The target is a DUF3297 domain-containing protein from Pseudoalteromonas.

Target sequence: MTDKTDLPAIPDHLSINPRSKFYNEEILQHDIGVRFKGKERNDVEEYCISEGWIKTAAPKALDRFGQPMLIKSKGEVEVFFR

Starting nanobody: QVQLVESGGGLVQPGGSLRLSCAASGFTFSKNSMGWYRQAPGKQRELVARFIARYGAVYADSVKGRFTISGDNAKNTVYLQMNSLKPEDTAVYYCNAREREGLTGRGLGSYWGQGTQVTVSS

Backbone model:
Amino acid sequence: MTDKTDLPAIPDHLSINPRSKFYNEEILQHDIGVRFKGKERNDVEEYCISEGWIKTAAPKALDRFGQPMLIKSKGEVEVFFR
Amino acid sequence: QVQLVESGGGLVQPGGSLRLSCAASGFTFSKNSMGWYRQAPGKQRELVARFIARYGAVYADSVKGRFTISGDNAKNTVYLQMNSLKPEDTAVYYCNAREREGLTGRGLGSYWGQGTQVTVSS
């Protein structure tokens, strides 16, 4: 874990998808927390703070490629380093 | 109690190969939430290879084309095949697993193994 005083700025938009333009491996190496509507979530795969949403994988619904569907939920997003 | 046990390290000549294994117990992890890091003396721990949820594997630039991560969900195990080893690959290699596959999880279910030494020297 890096010293908190050396942490980069939290990006407005972040995705774990390595093919997304919002993928950022420098940020993803750190331990990140996400609160959605005031409650911590542990299932977030993408967020946007300014637009106010998160995306999570539906565990039992599959898209046309056989992967879990992403569900976009609108609401207040807070992101922090742990 | 969750445990991650690395194995397969050792001393190897430059150009050689090693295969690391990481077996998890006490919790069933998907390979999609497991990965490998390394730490050389005097350096910070760095990502070597890991799965990013269902999106596949990501590799450090320094190992691309030489190392391959793989896994077996039925055995709760991930592997790192290391080919064309170089002296700069010398490090302690650590397995990491998370209970969740998303952006978070390091503080609430991120686990590390004890490490296995890899030494590449003539």

Every structure and binding effect here is computed, not measured.

Round 1 changes Gly107 to Asp in the nanobody's CDR3 (numbering is sequential along each chain), and predicted binding is steady. The starting design has no reliable placement on the target, and Asp107 finds no lasting partner. The start remains the parent, the best design so far.

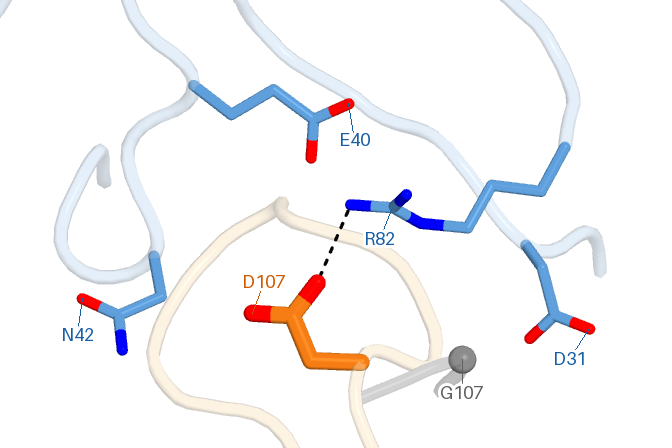
Gly107 to Asp, with the old residue gray, the new one orange, and target Asp31, Glu40, Asn42 and Arg82 blue. Throughout, dashed lines are the polar contacts of just the one model drawn; the discussion ignores those that don't recur across predictions.

Round 2 pairs Arg100 to Thr with Arg106 to His, which, per the model, probably does not alter affinity. His106 rests against target Asn42 and hydrogen-bonds to it, while Thr100 makes no consistent contact. Neither is kept.

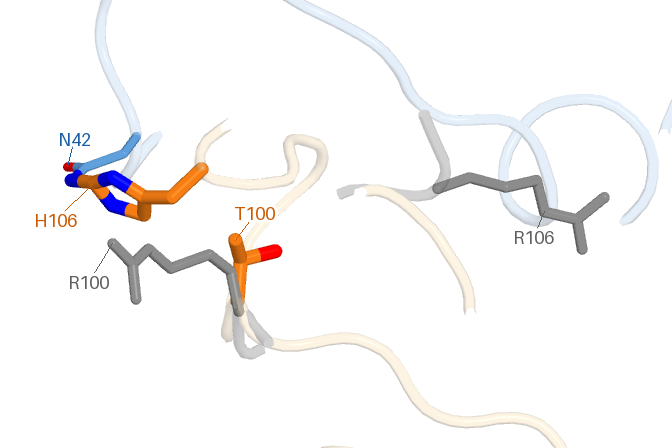
Arg106 to His and Arg100 to Thr with target Asn42, the parent overlaid on the new pose.

Round 3 evaluates Ile52 to Leu in CDR2 and Leu108 to Val in CDR3. This binder is predicted to bind about as strongly as the parent. Both substitutions trade one aliphatic side chain for another, and the nanobody still has no definite pose.

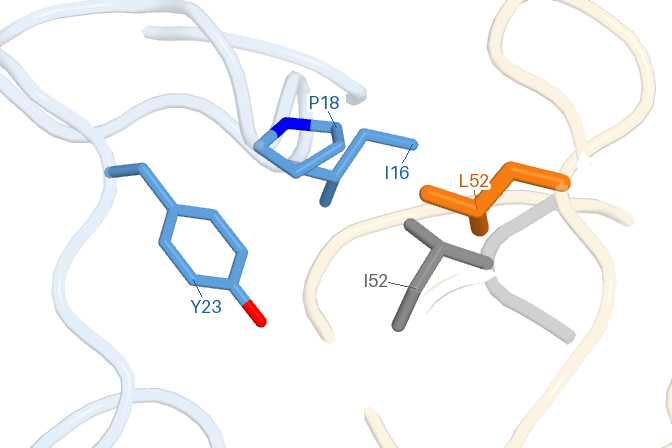
Ile52 to Leu, with target Ile16, Pro18 and Tyr23.

For Thr104 to Ala in round 4, computed binding is steady. Trimming this CDR3 side chain leaves the placement uncertain, so there are no contacts to interpret.

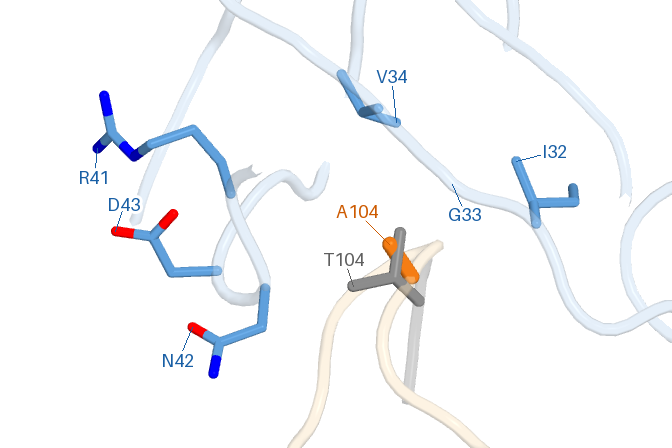
Thr104 to Ala, with target Ile32, Val34, Asn42 and Asp43.

Round 5 combines Ile52 to Ser, Arg100 to Thr and Leu103 to Tyr, which probably leaves modelled affinity unchanged. The new hydroxyl-bearing side chains yield no convincing binding mode, and the start is still the parent.

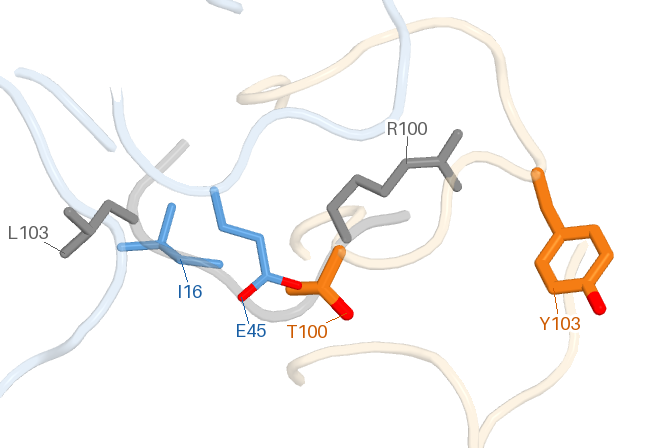
Leu103 to Tyr and Arg100 to Thr with target Ile16 and Glu45, the parent overlaid on the new pose.

Round 6 evaluates Leu103 to Ile with Leu108 to Glu. This binder is predicted to bind more strongly than the parent, and replaces it. Ile103 nestles among target Leu14, Leu28, Ile32, Glu45, Glu46 and Tyr47, and its backbone hydrogen-bonds to that of target Val44. Glu108 only grazes target Asp31. Burying a nonpolar side chain in this largely hydrophobic patch plausibly anchors the loop, though neither substitution is tested alone.

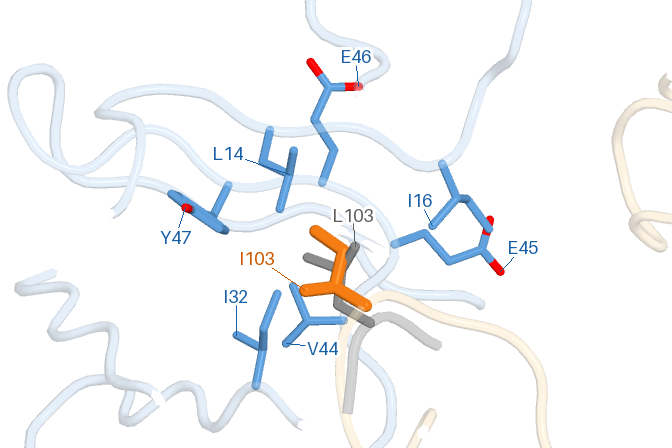
Leu103 to Ile, with target Leu14, Ile16, Ile32, Val44 and Tyr47.

For Gly105 to Leu in round 7, predicted binding is higher. The glycine only brushes target Asp31 and Ile32, whereas leucine lies against target Gln29, and the extra buried surface may explain the gain. Nearby, binder Glu101 reaches target Glu45, and binder Arg106 moves from target Leu28 to Asp31. Leu105 carries forward.

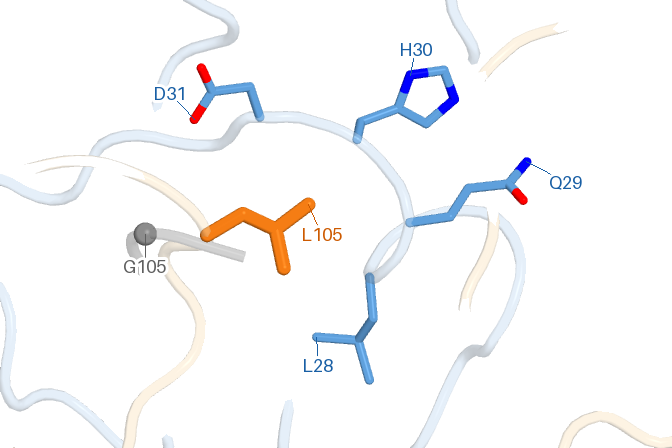
Gly105 to Leu, with target Leu28, Gln29, His30 and Asp31.

Round 8 changes Ile52 to Asp, which, per the model, probably lowers affinity. Isoleucine sits against target Ile16, but aspartate holds no contact, presumably because a carboxylate is a poor partner for a nonpolar surface. The pose also shifts, and binder Arg54 loses its hydrogen bond to the backbone of target Pro68. The parent keeps Ile52.

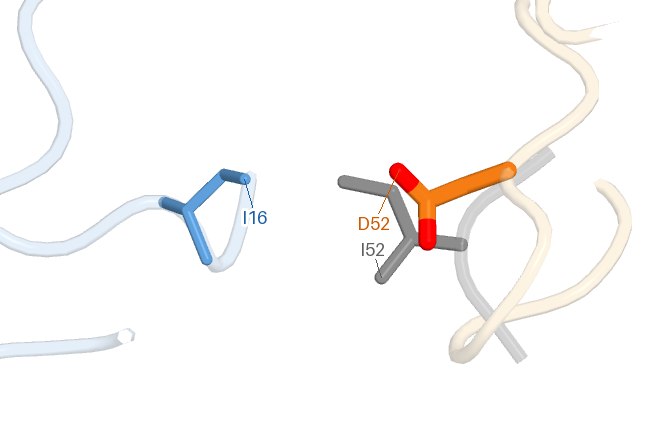
Ile52 to Asp, with target Ile16.

Round 9 evaluates Arg100 to Tyr with Gly102 to Leu. This binder is expected to bind far more weakly than the parent, and is dropped. Arg100's salt bridge to target Asp43 disappears, and tyrosine offers nothing in its place. Gly102 skims target Ile16 and the stretch from Asn42 to Glu45, while Leu102 ends up against target Pro68 in a shifted pose. The lost charge pair, the added bulk or both could be responsible.

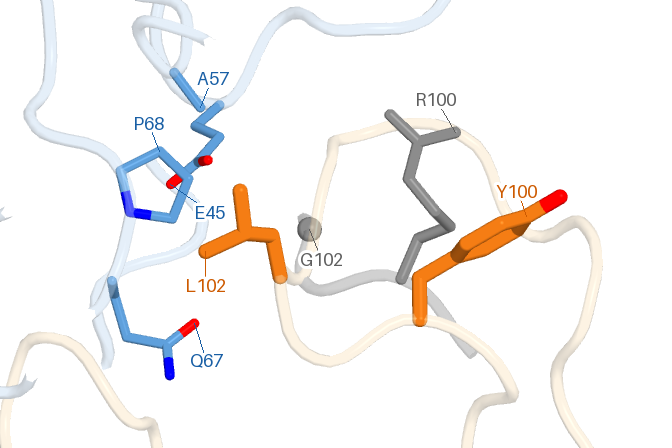
Gly102 to Leu and Arg100 to Tyr with target Glu45, Ala57, Gln67 and Pro68, the parent overlaid on the new pose.

For Glu101 to Ile, Ile103 to Ala and Gly107 to Asn in round 10, computed binding is higher, and all three carry forward. Ala103 gives up most of isoleucine's hydrophobic contacts, only skirting target Ile16 and Glu45. However, Asn107 hydrogen-bonds to the backbone of target Gln29 and uses its own backbone to bond with target Asp31, where glycine had no stable contact. Ile101 has no regular partner, but it removes an acid that lay against target Glu45.

The pose shifts too, bringing binder Leu47 onto target Glu25 and binder Ile52 onto target Tyr23. New contacts and reduced repulsion may outweigh the lost packing, but the credit can't be divided.

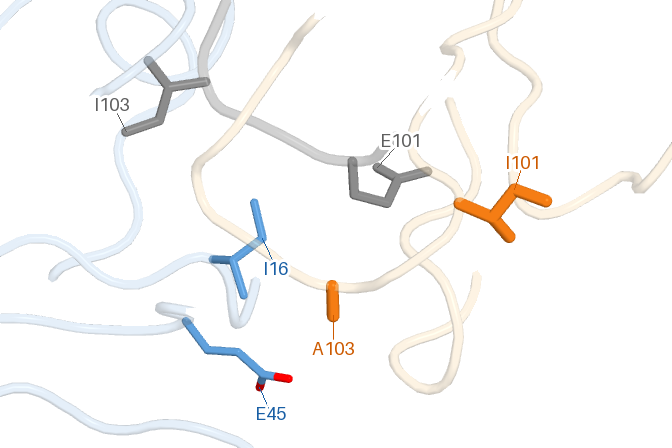
Ile103 to Ala and Glu101 to Ile with target Ile16 and Glu45, the parent overlaid on the new pose.

Round 11 pairs Ala103 to Arg with Thr104 to Trp, which, per the model, probably lowers affinity sharply. In the parent, Ala103 lightly touches target Ile16 and Glu45, and Thr104 leans on target Asp43. The variant has no reliable pose, perhaps because this stretch lacks room for two such large side chains. The parent stays.

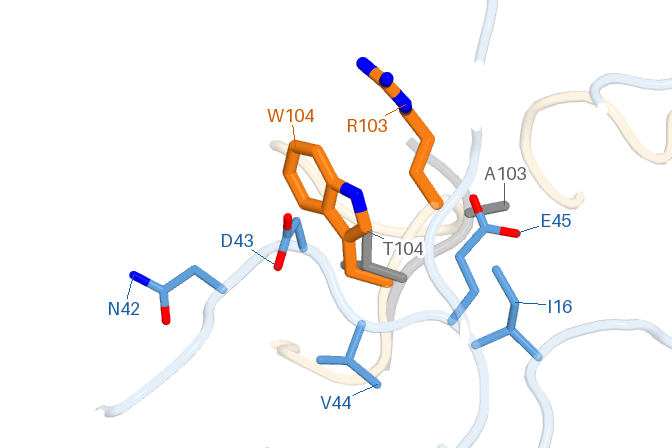
Thr104 to Trp and Ala103 to Arg, with target Ile16, Asn42, Asp43 and Glu45.

Round 12 evaluates Asn107 to Lys. This binder is predicted to bind more weakly than the parent. Lysine preserves the hydrogen bonds to target Gln29 and Asp31. Elsewhere, binder Arg100 leaves target Asn42, and the backbone of binder Tyr55 gains a hydrogen bond to target Arg19. These contacts don't explain the drop. Asn107 is retained.

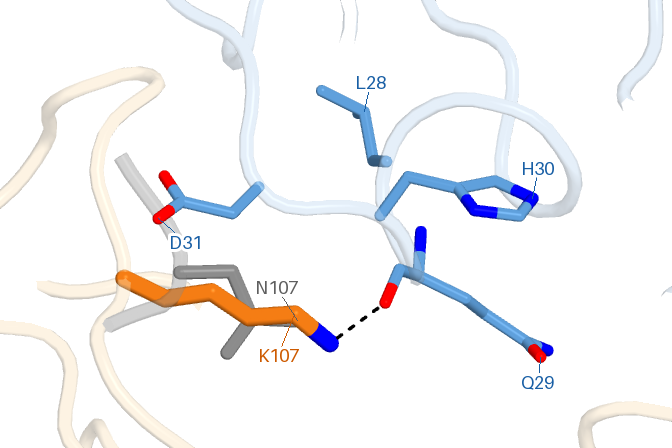
Asn107 to Lys, with target Leu28, Gln29, His30 and Asp31.

For Ile52 to Val and Glu108 to Leu in round 13, predicted binding is higher. Valine, although smaller, contacts target Ile16 and Pro18 as well as Tyr23. The restored Leu108 is as peripheral as the glutamate, but no longer puts a negative charge near target Asp31. Binder Arg98 also gains a salt bridge to target Glu25, which now meets binder Tyr37. Better fit and less repulsion could both contribute, and both substitutions carry forward.

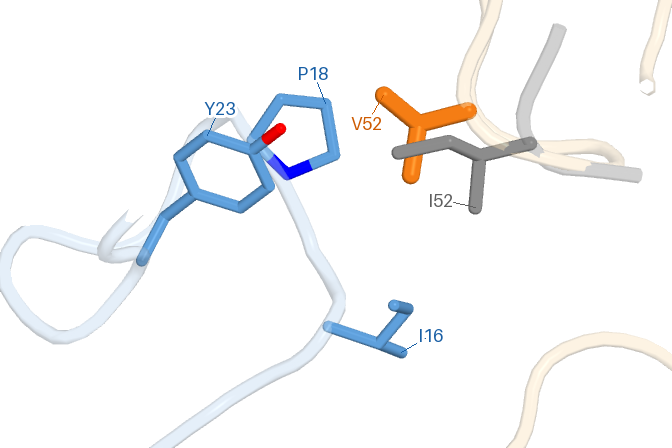
Ile52 to Val, with target Ile16, Pro18 and Tyr23.

Round 14 combines Thr104 to Ile and Arg106 to Thr, which probably lowers modelled affinity by a wide margin. In the parent, Thr104 rests on target Asp43, while Arg106 forms a salt bridge with target Asp31 and a hydrogen bond with target Asn42. The variant can't be placed with confidence and is discarded. Losing arginine's charge and reach is a plausible cause, but as in round 11, Thr104 is replaced too.

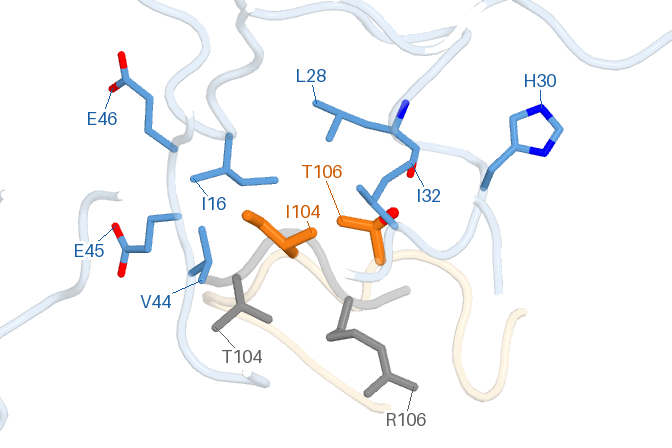
Thr104 to Ile and Arg106 to Thr overlaid on the parent's pose, with target Ile16, Leu28, Ile32 and Val44.

Round 15 evaluates Ser110 to Asp. This binder is expected to bind more strongly than the parent, and takes its place. Serine has no persistent contact, aspartate only just reaches target Gln29, and binder Asn107 loses a hydrogen bond to the backbone of target Leu28. The contacts leave this gain unexplained.

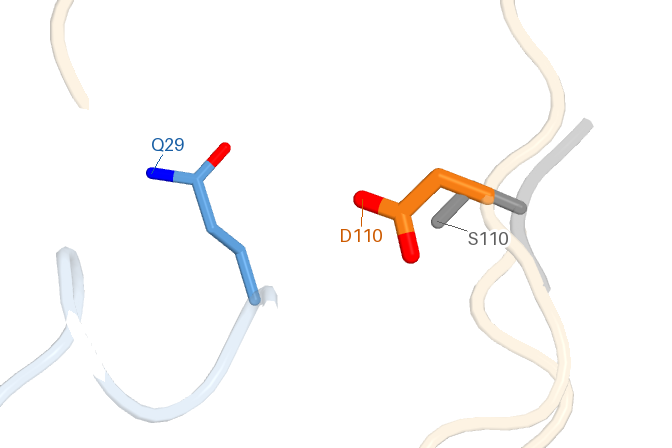
Ser110 to Asp, with target Gln29.

Round 16 changes Arg100 to Trp, which, per the model, probably lowers affinity. Both side chains lie against target Ile16, but only arginine hydrogen-bonds to the backbone of target Leu28. Binder Asn107 regains its bond to that backbone, apparently without compensating. Arginine's flexible stem and polar tip may suit this spot better than a rigid ring, and it stays.

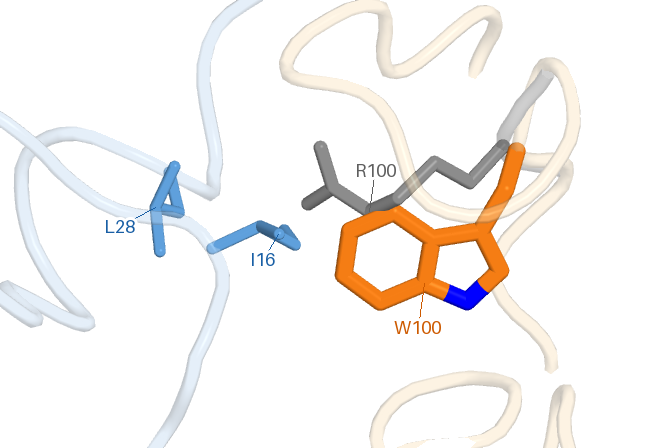
Arg100 to Trp, with target Ile16 and Leu28.

The best design overall comes from round 15: QVQLVESGGGLVQPGGSLRLSCAASGFTFSKNSMGWYRQAPGKQRELVARFVARYGAVYADSVKGRFTISGDNAKNTVYLQMNSLKPEDTAVYYCNARERIGATLRNLGDYWGQGTQVTVSS

It carries Ile52 to Val, Glu101 to Ile, Leu103 to Ala, Gly105 to Leu, Gly107 to Asn and Ser110 to Asp. It is predicted to bind far better than the start, with a confidently modelled interface.

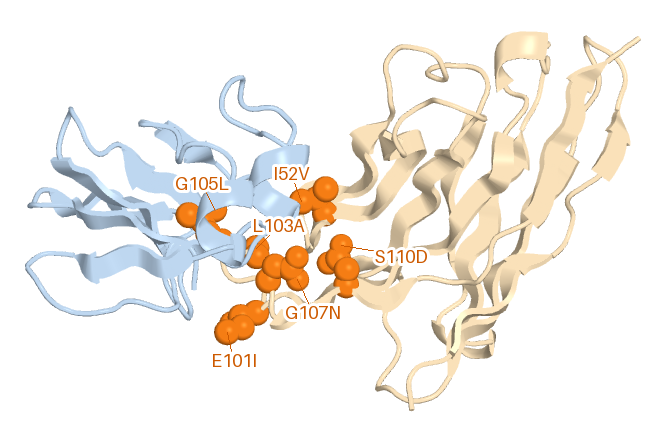
The final complex, with the target pale blue, the binder pale orange and side chains that differ from the start as orange spheres.

For this target, the predictions favor an aliphatic CDR3 anchor in the patch formed by target Leu14, Ile16, Ile32, Val44 and Tyr47. Binder Ile103 fills it at first, but in the final design Leu105 does, pairing its backbone with target Ile32 and Val44. They also favor a compact nonpolar residue at binder position 52, facing target Ile16, Pro18 and Tyr23, with binder Tyr55 and Val58 helping cover that proline.

Around this core, the favored design meets the target's acids with arginines: binder Arg54 with target Glu45, binder Arg98 with target Glu25, and binder Arg106 with target Asp31. Framework Tyr37 and Leu47 also engage target Glu25, binder Arg100 and Asn107 hydrogen-bond to the target's backbone, and binder Asp110 is preferred over serine for unclear reasons.

On the binder, the predictions argue against aspartate at 52, tryptophan at 100 and lysine at 107. The largest predicted losses come from paired substitutions, so they suggest broader cautions: avoid adding bulk across positions 102 to 104, and be wary of giving up Arg100 or Arg106.